# Side-chain swaps in a nanobody against ribosomal protein uL24

The target is bacterial large ribosomal subunit protein uL24: MKVKKGDKVLVIKGRDRGKSGHVASADHQLGKVKVEGVNIHKRHQRRGGQNRQPGGIVEVVAAMPVESVMLICPSCNHPTRVGYHRIGEVKKRVCRVCKAIIEDVKK

The starting nanobody, numbered sequentially like the target, is: EVQLVESGGGLVQPGGSLTLSCAASGFTISDAWMAWYRQAPGKKRELVAYIFGDRDTDYMKSVKGRFTISRDNAKNSVYLQMNSLRAEDTAVYYCAAFDVRYLETYWGQGTLVTVSS

This is the structural model for those sequences.
């Protein structure tokens, strides 16, 4: 998947178009991502179960289609399509605007 | 053919003001992520400000409160109002676009801004 956990992305489609944030999780099988501070939904949480929890309204970051986001290059800060470049036997992501390598970000 | 043509650069004293313009042709800026970048001698090109859609502008920390990005969709143009200019604002300023419909990036030729006594 072109975007990975920790990447900064720009939302290019949908209700949050124009917002940006860091990828909190990426689901390769579903083609979905969760972006911090983006696509926040309010959900009514009831008291429940064996252990009583406080009820009320909570905010959750909902998943969104990966095609609705574009990577923001950490080097040039430009939204970019991801290229790939072979360094030795390893394929690395490359910014197509500034040609810098886009390193994976660990959480 | 897509073109971004910057204008409005020049020599200005510290504390002065300047308005940069970027006229776009060959695409419609209303569907584009539009930005100003600058590059000072010996430094990497850096994002100064961007505008996307109706709701989202942002600025680099050192220019926030002094610079304003805006656009006029009818003239297919983007502007950078620069106030309270400082010597460190001296750079070549580039207009840039990311057209989200075609996933294409475009650059202008740059316009020089010199802030000096």
């Amino acid at each position: 998947m072109k975007v990975k956990k920790g990447d900064k992305v720009l939302v290019i489609k949908g209700r949050d178009r124009g917002k940006s944030g860091h990828v909190a999780s990426a689901d390769h099988q579903l083609g979905k991502v969760k972006v911090e501070g983006v696509n926040i939904h309010k959900r009514h949480q009831r008291r429940g179960g064996q252990n009583r929890q406080p009820g009320g309204i909570v905010e959750v970051v909902a998943a969104m289609p990966v095609e609705s986001v574009m990577l923001i290059c950490p080097s040039c800060n430009h939204p970019t399509r991801v290229g790939y470049h072979r360094i030795g036997e390893v394929k690395k992501r490359v910014c197509r605007v500034c040609k810098a390598i886009i390193e994976d970000v660990k959480k | 053919e897509v073109q971004l043509v910057e204008s409005g650069g020049g020599l200005v004293q510290p504390g002065g003001s300047l308005t940069l313009s970027c006229a776009a042709s060959g695409f419609t800026i209303s569907d584009a992520w539009m930005a100003w970048y600058r590059q000072a001698p010996g430094k990497k090109r850096e994002l100064v400000a961007y505008i996307f859609g109706d709701r989202d502008t942002d600025y680099m920390k050192s220019v926030k409160g002094r610079f304003t990005i805006s656009r006029d969709n009818a003239k297919n143009s983007v502007y950078l109002q620069m106030n309270s200019l400082r010597a460190e604002d001296t750079a070549v300023y580039y207009c840039a676009a990311f057209d989200v419909r075609y996933l294409e990036t475009y650059w202008g030729q740059g316009t020089l801004v010199t802030v000096s006594s």

All structures and effects of sequence changes here are computed predictions, not measurements.

## Candidate 1: Phe52→Thr

When you put Phe52→Thr into the binder, predicted affinity rises. In CDR2, Phe52 lies against the target's Leu10, Ile12, Arg17 and Gly18, whereas threonine only grazes Leu10, Gly18 and Ser20.

The nanobody shifts: its Tyr50 settles against target Ile72 and Asn77, and its Asp31 against target Arg17, while its Tyr37 loses a hydrogen bond to the target's Cys76 backbone. Removing the bulky ring may allow a better overall fit. Thr52 is carried forward.

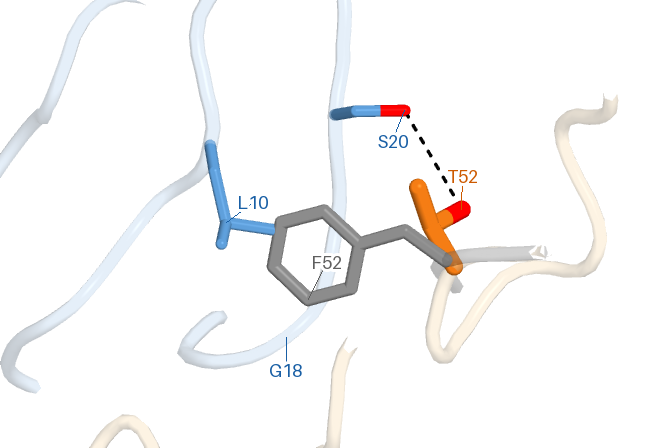
Phe52→Thr near target Leu10, Gly18 and Ser20, with the old binder laid onto the new pose (old side chain gray, new orange, target blue). The close-ups each come from a single predicted structure, whose polar contacts are dashed; only those that persist from model to model count as bonds in the text.

## Candidate 2: Phe98→Ile + Leu103→Ile

With Phe98→Ile + Leu103→Ile, predicted affinity is sharply down. In the best design so far, CDR3's Phe98 covers target Leu10, Met70, His78 and Pro79, and binder Leu103 meets target Ile12.

The variant has no reliable placement on the target. Isoleucine is hydrophobic but may be a poor substitute for a broad, flat ring, although either swap could be responsible. Neither is kept.

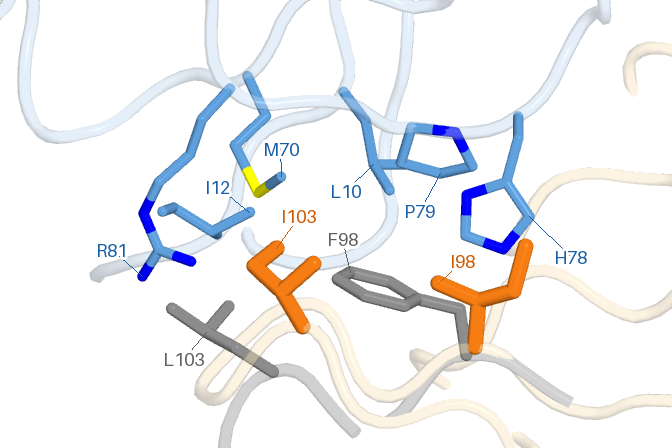
Phe98→Ile + Leu103→Ile laid onto the earlier pose, near target Leu10, Ile12, Met70, His78 and Pro79.

## Candidate 3: Trp33→Val

The Trp33→Val substitution greatly reduces predicted affinity. Trp33, in CDR1, rests on target His78 and Pro79. Valine is probably too short to span that gap, and no dependable pose emerges. Trp33 stays.

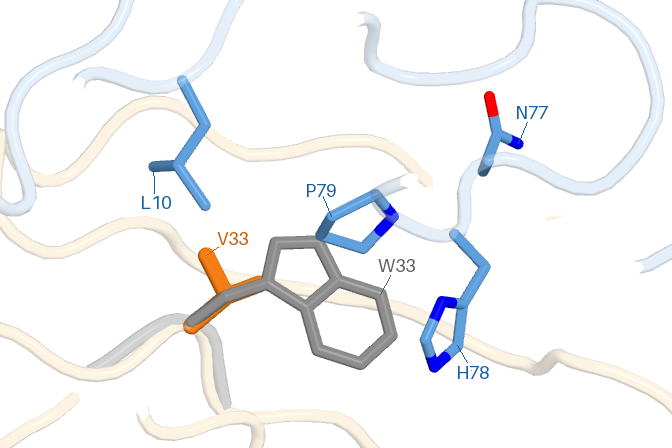
Trp33→Val laid onto the earlier pose, near target Leu10, Asn77, His78 and Pro79.

## Candidate 4: Asp31→Arg + Thr52→Ala

If we introduce Asp31→Arg + Thr52→Ala, we see much looser predicted binding. The binder's Asp31 forms a salt bridge with target Arg17, so arginine would replace an attraction with two neighboring positive charges. Alanine also removes Thr52's hydroxyl near target Ser20. The variant's position is too uncertain to test either explanation, and both swaps are dropped.

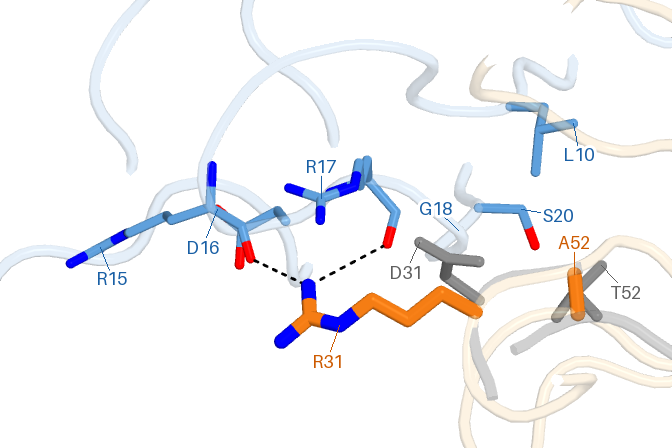
Asp31→Arg + Thr52→Ala with target Leu10, Arg17, Gly18 and Ser20.

## Candidate 5: Asp54→Trp + Val100→Met

Introducing Asp54→Trp + Val100→Met is predicted to lower binding greatly. In CDR2, Asp54 leans on target Lys19 and hydrogen-bonds to the target's Ser20 backbone. In CDR3, Val100 nestles among target Leu10, Ile12 and Arg17. Both replacements are larger and may crowd these sites, though there is no trustworthy pose to confirm it. Neither is retained.

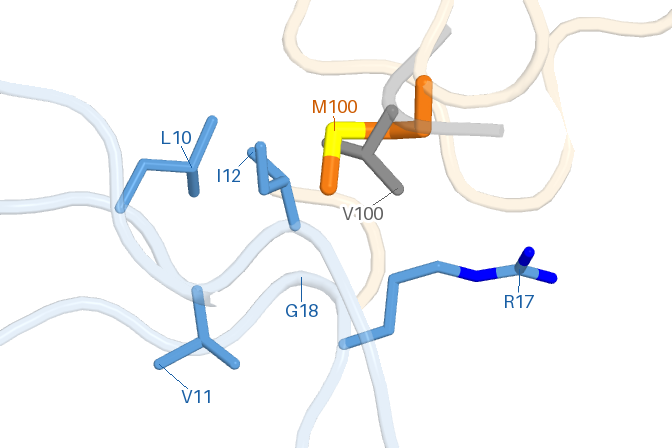
Val100→Met among target Leu10, Ile12 and Arg17.

## Candidate 6: Asp54→Asn + Val100→Thr

When you put Asp54→Asn + Val100→Thr into the binder, predicted affinity rises greatly. Both swaps preserve shape and partners: Asn54 still meets target Lys19 and Ser20, and Thr100 still sits among target Leu10, Ile12 and Arg17. Elsewhere, binder Trp33 gains a hydrogen bond to the target's Asn77 backbone, and binder Thr52 closes onto target Leu10.

Adjusting charge and polarity without adding bulk may let the surfaces fit more closely, but the credit belongs to the pair. Both swaps enter the best design so far.

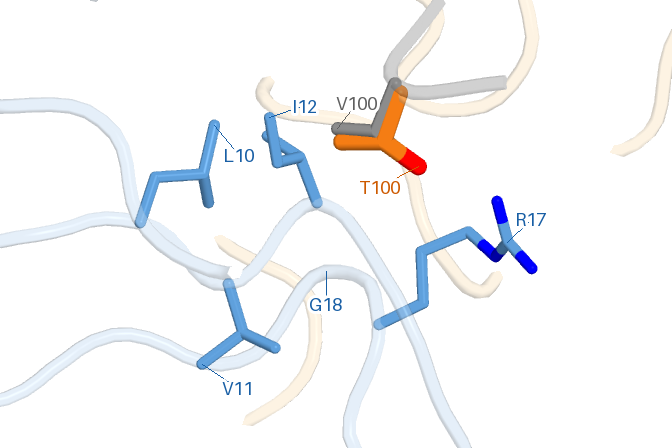
Val100→Thr among target Leu10, Ile12 and Arg17.

## Candidate 7: Trp33→Ala

For Trp33→Ala, the affinity prediction points steeply down. Tryptophan now touches target Leu10, His78 and Pro79 and hydrogen-bonds to the Asn77 backbone, whereas alanine keeps only the Leu10 contact. A methyl group offers neither a broad surface nor a hydrogen-bond donor, which likely explains the loss. Trp33 remains.

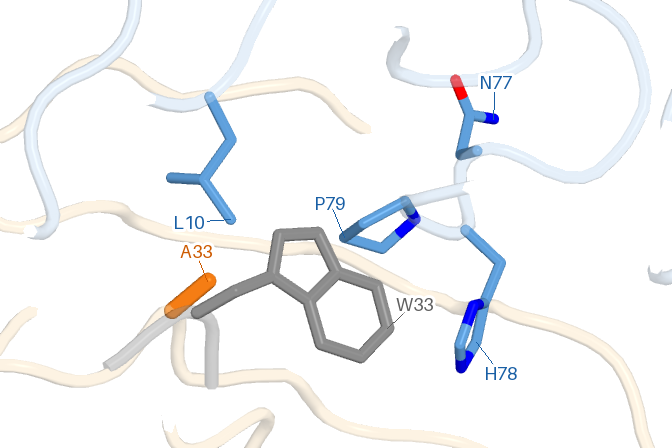
Trp33→Ala with target Leu10, Asn77, His78 and Pro79.

## Candidate 8: Asn54→Gln + Asp56→Gln

The Asn54→Gln + Asp56→Gln substitutions severely reduce predicted affinity. Binder Asp56 makes a salt bridge with target Lys8 and, like Asn54, hydrogen-bonds to target Ser20. Glutamine lengthens both side chains and removes the negative charge at 56, which could disrupt this compact polar network. The variant finds no convincing pose and is set aside.

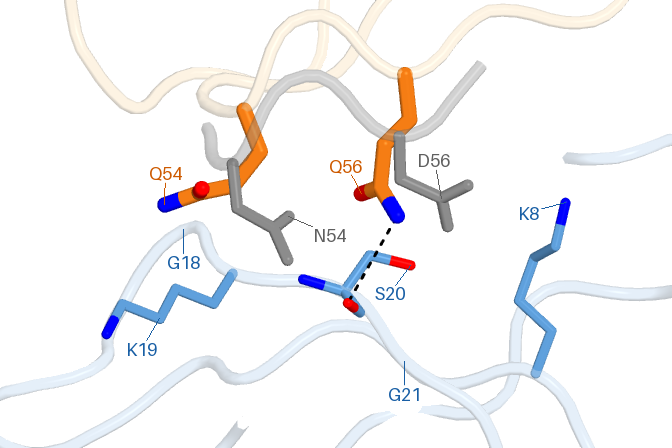
Asn54→Gln + Asp56→Gln beside target Lys8, Lys19 and Ser20.

## Candidate 9: Asp58→Asn + Tyr102→Arg

If we introduce Asp58→Asn + Tyr102→Arg, we see tighter predicted binding. CDR2's Asp58 only brushes target Asn77, but Asn58, whose amide can both donate and accept, forms a hydrogen bond with it. Binder position 102 has no consistent target contact before or after. The new bond is a plausible cause, though the swaps are not tested apart. Both are carried forward.

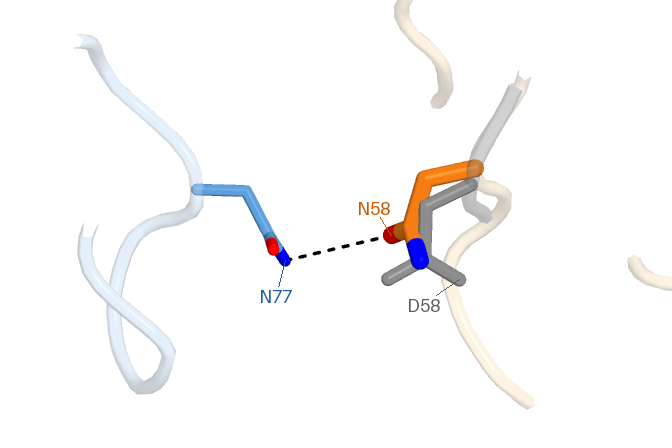
Asp58→Asn beside target Asn77.

## Candidate 10: Asn54→Tyr + Arg101→Glu

Introducing Asn54→Tyr + Arg101→Glu is expected to lower binding greatly. Binder Arg101 sits near the equally positive target Arg17, and in the variant both Glu101 and Asp31 form salt bridges with that arginine.

However, Tyr54 lies against target Gly18 and Lys19 without the bond to Ser20's backbone. Binder Thr52 loses its hold on target Leu10 and Ser20, and binder Trp33 its bond to target Asn77. These losses appear to outweigh the charge pairing, and neither swap is kept.

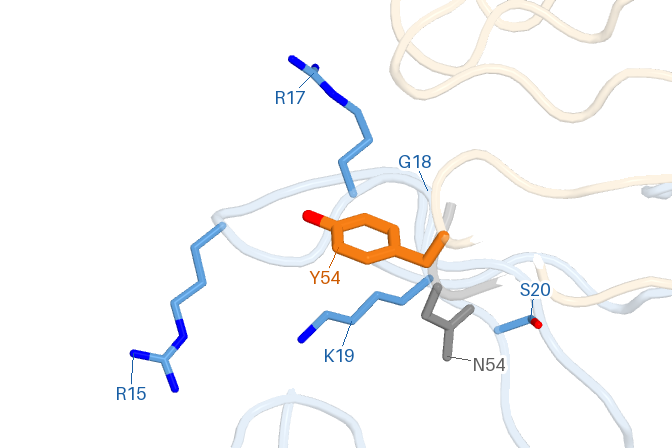
Asn54→Tyr near target Gly18, Lys19 and Ser20.

## Candidate 11: Asn58→Leu + Arg101→Glu

When you put Asn58→Leu + Arg101→Glu into the binder, predicted affinity holds about level. Leu58 touches target Asn77 without a hydrogen bond, and binder Trp33 loses its bond there too. Glu101 only skims target Arg17, which gains a salt bridge with binder Asp31 and trades a hydrogen bond to binder Thr100's backbone for one to its side chain.

Gains and losses may cancel. Since Glu101 is tolerated here, Tyr54 is the likelier culprit in candidate 10. The best design so far is unchanged.

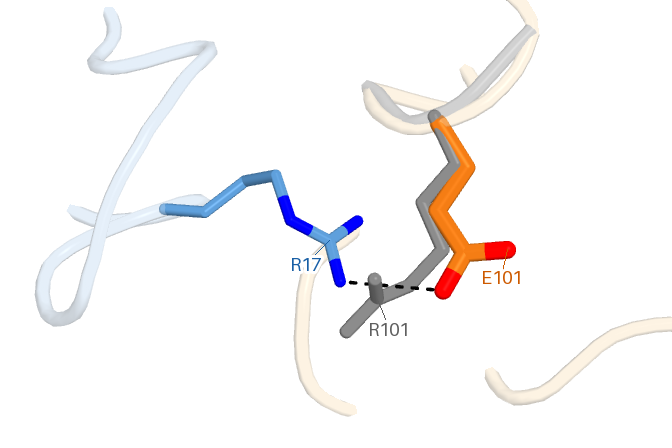
Arg101→Glu beside target Arg17.

## Candidate 12: Asn54→Asp + Thr100→Gln

With Asn54→Asp + Thr100→Gln, computed affinity is far down. Thr100 fits against target Leu10, Ile12 and Arg17, and its backbone hydrogen-bonds to that arginine. Glutamine, like methionine earlier, may be too long for this spot. The return to Asp54 could also contribute, and the pose is unresolved. Both swaps are discarded.

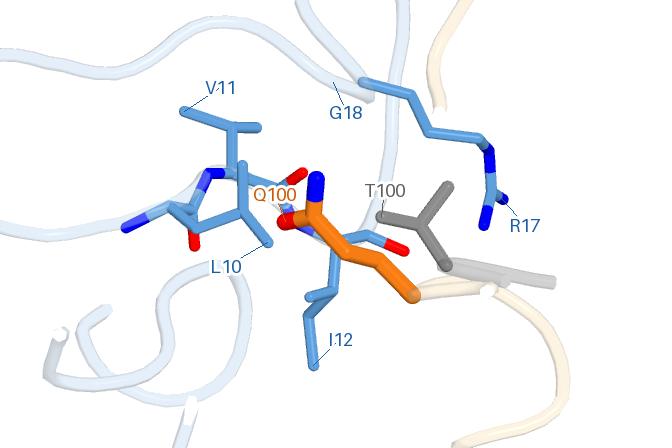
Thr100→Gln laid onto the earlier pose, near target Leu10, Ile12 and Arg17.

## Candidate 13: Phe98→His

The Phe98→His substitution strongly reduces predicted affinity. Histidine retains contact with target Pro79 but gives up Leu10, Met70 and His78. The hydrogen bonds from binder Trp33 to target Asn77 and from binder Thr100 to target Arg17 also disappear. A smaller, more polar ring seems ill suited to this largely hydrophobic patch, and Phe98 stays.

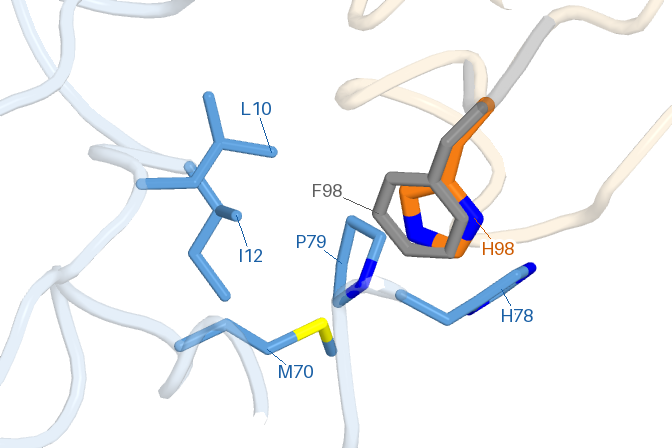
Phe98→His with target Leu10, Met70, His78 and Pro79.

## Candidate 14: Asn54→Pro + Thr105→Val

If we introduce Asn54→Pro + Thr105→Val, we see far looser modelled binding. Pro54 loses the hydrogen bond to the target's Ser20 backbone and scarcely reaches Lys19. Val105 resembles threonine in shape but lacks the hydroxyl that bonds to target His78. Each swap removes a polar link, so either or both may matter. Neither is adopted.

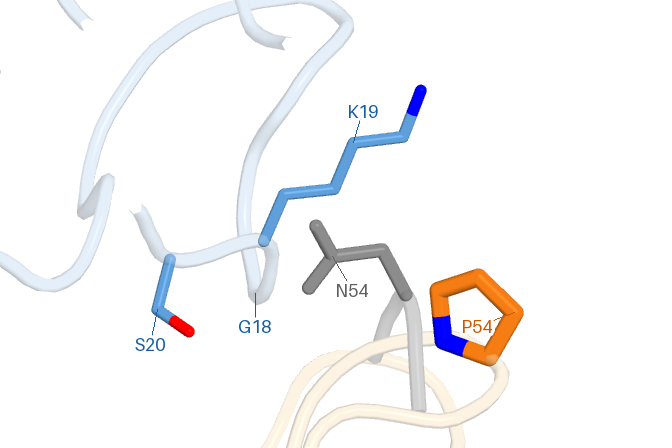
Asn54→Pro beside target Gly18, Lys19 and Ser20.

## Candidate 15: Trp33→Phe + Asn54→Asp

Introducing Trp33→Phe + Asn54→Asp is predicted to lower binding. Phe33 contacts target Leu10, Ile72 and Pro79 but loses His78 and cannot donate a hydrogen bond to Asn77. Asp54 keeps asparagine's contacts, while binder Thr52 slips off target Leu10. The loss is milder than with valine or alanine at 33, suggesting that an aromatic ring does part of tryptophan's job. The pair is not kept.

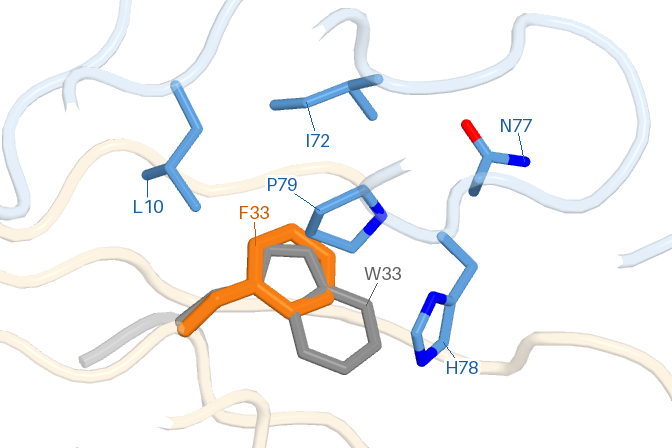
Trp33→Phe with target Leu10, Ile72, Asn77, His78 and Pro79.

## Candidate 16: Asp31→Ser + Phe98→Lys

When you put Asp31→Ser + Phe98→Lys into the binder, predicted affinity falls steeply. Ser31 only grazes target Arg17, where aspartate rests against it. Lys98 reaches target Met70 and Pro79 but not Leu10 or His78.

Nearby contacts rearrange: binder Leu103 gains target Met70, for example, while binder Trp33 loses its bond to target Asn77. A charge on the hydrophobic patch is probably costly, though Ser31 may share the blame. Both swaps are dropped.

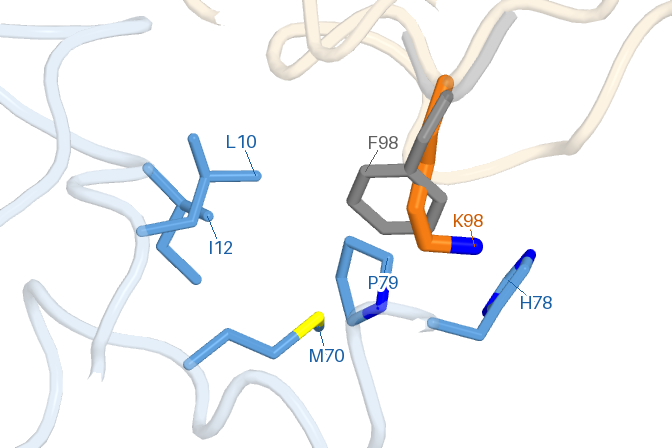
Phe98→Lys with target Leu10, Met70, His78 and Pro79.

## Candidate 17: Trp33→Tyr + Asn54→Asp

For Trp33→Tyr + Asn54→Asp, the affinity prediction points down. Like tryptophan, Tyr33 rests on target His78 and Pro79 and bonds to the Asn77 backbone. Asp54 likewise preserves the contacts with target Lys19 and Ser20. The contacts do not explain this loss, and the best design so far keeps Trp33 and Asn54.

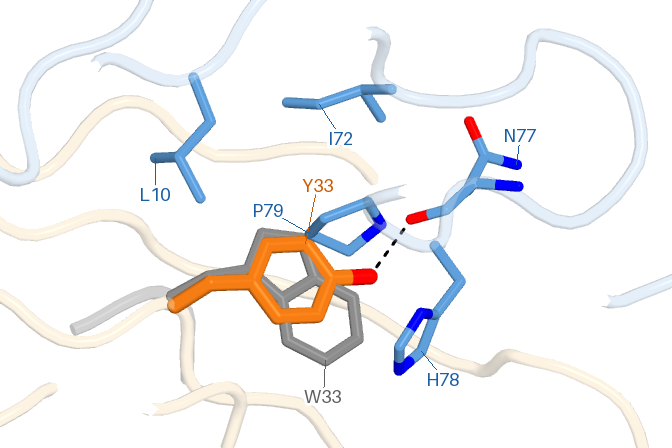
Trp33→Tyr with target Asn77, His78 and Pro79.

## Candidate 18: Thr52→Leu + Leu103→Met

The Thr52→Leu + Leu103→Met substitutions greatly reduce predicted affinity. Thr52 now fits against target Leu10 and hydrogen-bonds to target Ser20, while Leu103 touches target Ile12. Leucine at 52 adds bulk and removes the hydroxyl, a plausible cause, but Met103 cannot be cleared and the variant has no reliable pose. Neither swap is retained.

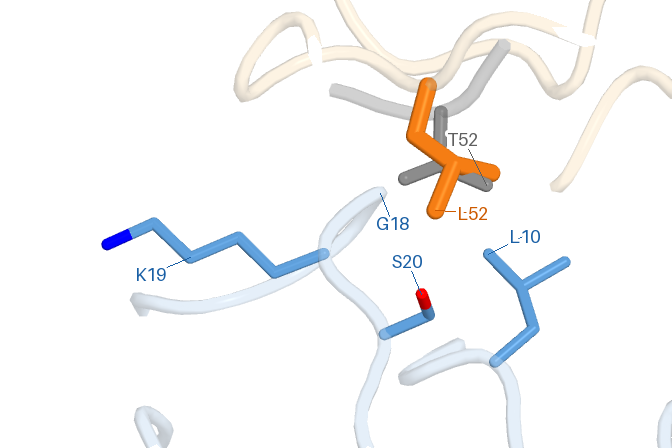
Thr52→Leu near target Leu10, Gly18, Lys19 and Ser20.

## Candidate 19: Leu103→Glu

If we introduce Leu103→Glu, we see roughly steady predicted binding. Glutamate gives up leucine's contact with target Ile12, lies against target Met70 and forms a salt bridge with target Arg81. This looks like an even trade, and Leu103 stays.

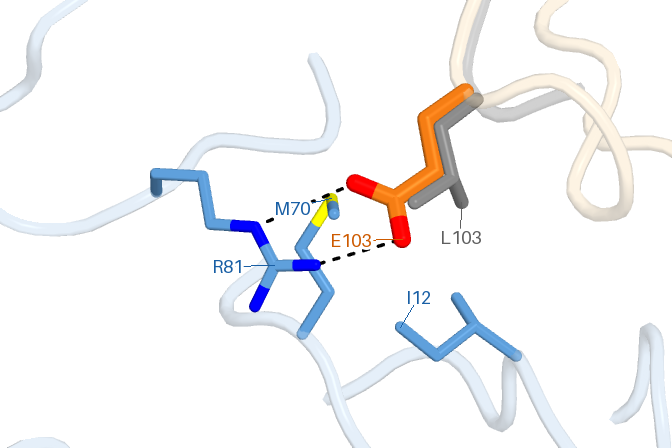
Leu103→Glu with target Ile12, Met70 and Arg81.

## The overall best design

Candidate 9 is the overall best, with predicted binding far stronger than the starting nanobody's. It carries Phe52→Thr + Asp54→Asn + Asp58→Asn + Val100→Thr + Tyr102→Arg.

Its sequence is: EVQLVESGGGLVQPGGSLTLSCAASGFTISDAWMAWYRQAPGKKRELVAYITGNRDTNYMKSVKGRFTISRDNAKNSVYLQMNSLRAEDTAVYYCAAFDTRRLETYWGQGTLVTVSS

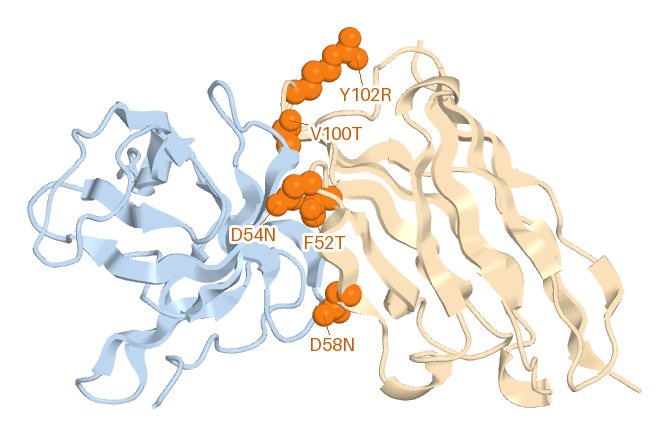
The final complex, with the target pale blue, the binder pale orange and side chains that differ from the start as orange spheres.

## What this target wants from a binder

The predictions favor two aromatic anchors, Trp33 and Phe98, over the target surface formed by Leu10, Met70, His78 and Pro79. Single swaps give the clearest evidence here: avoid small side chains at 33 and a polar ring at 98.

Around these anchors they favor compact polar residues, though most of that evidence comes from paired swaps. Binder Thr52, Asn54 and Asp56 hydrogen-bond to target Ser20, with Asp56 also pairing with target Lys8. Asn58 bonds to target Asn77 and Thr105 to target His78, while Thr100 and Asp31 sit against target Arg17. Every candidate that enlarges binder position 52, 54 or 100 fares far worse.

Binder positions 101 and 103 appear more tolerant and can accept glutamate, but no candidate that does so improves predicted affinity. The predictions favor preserving the aromatic packing and the short side chains' hydrogen bonds over adding bulk or extra salt bridges.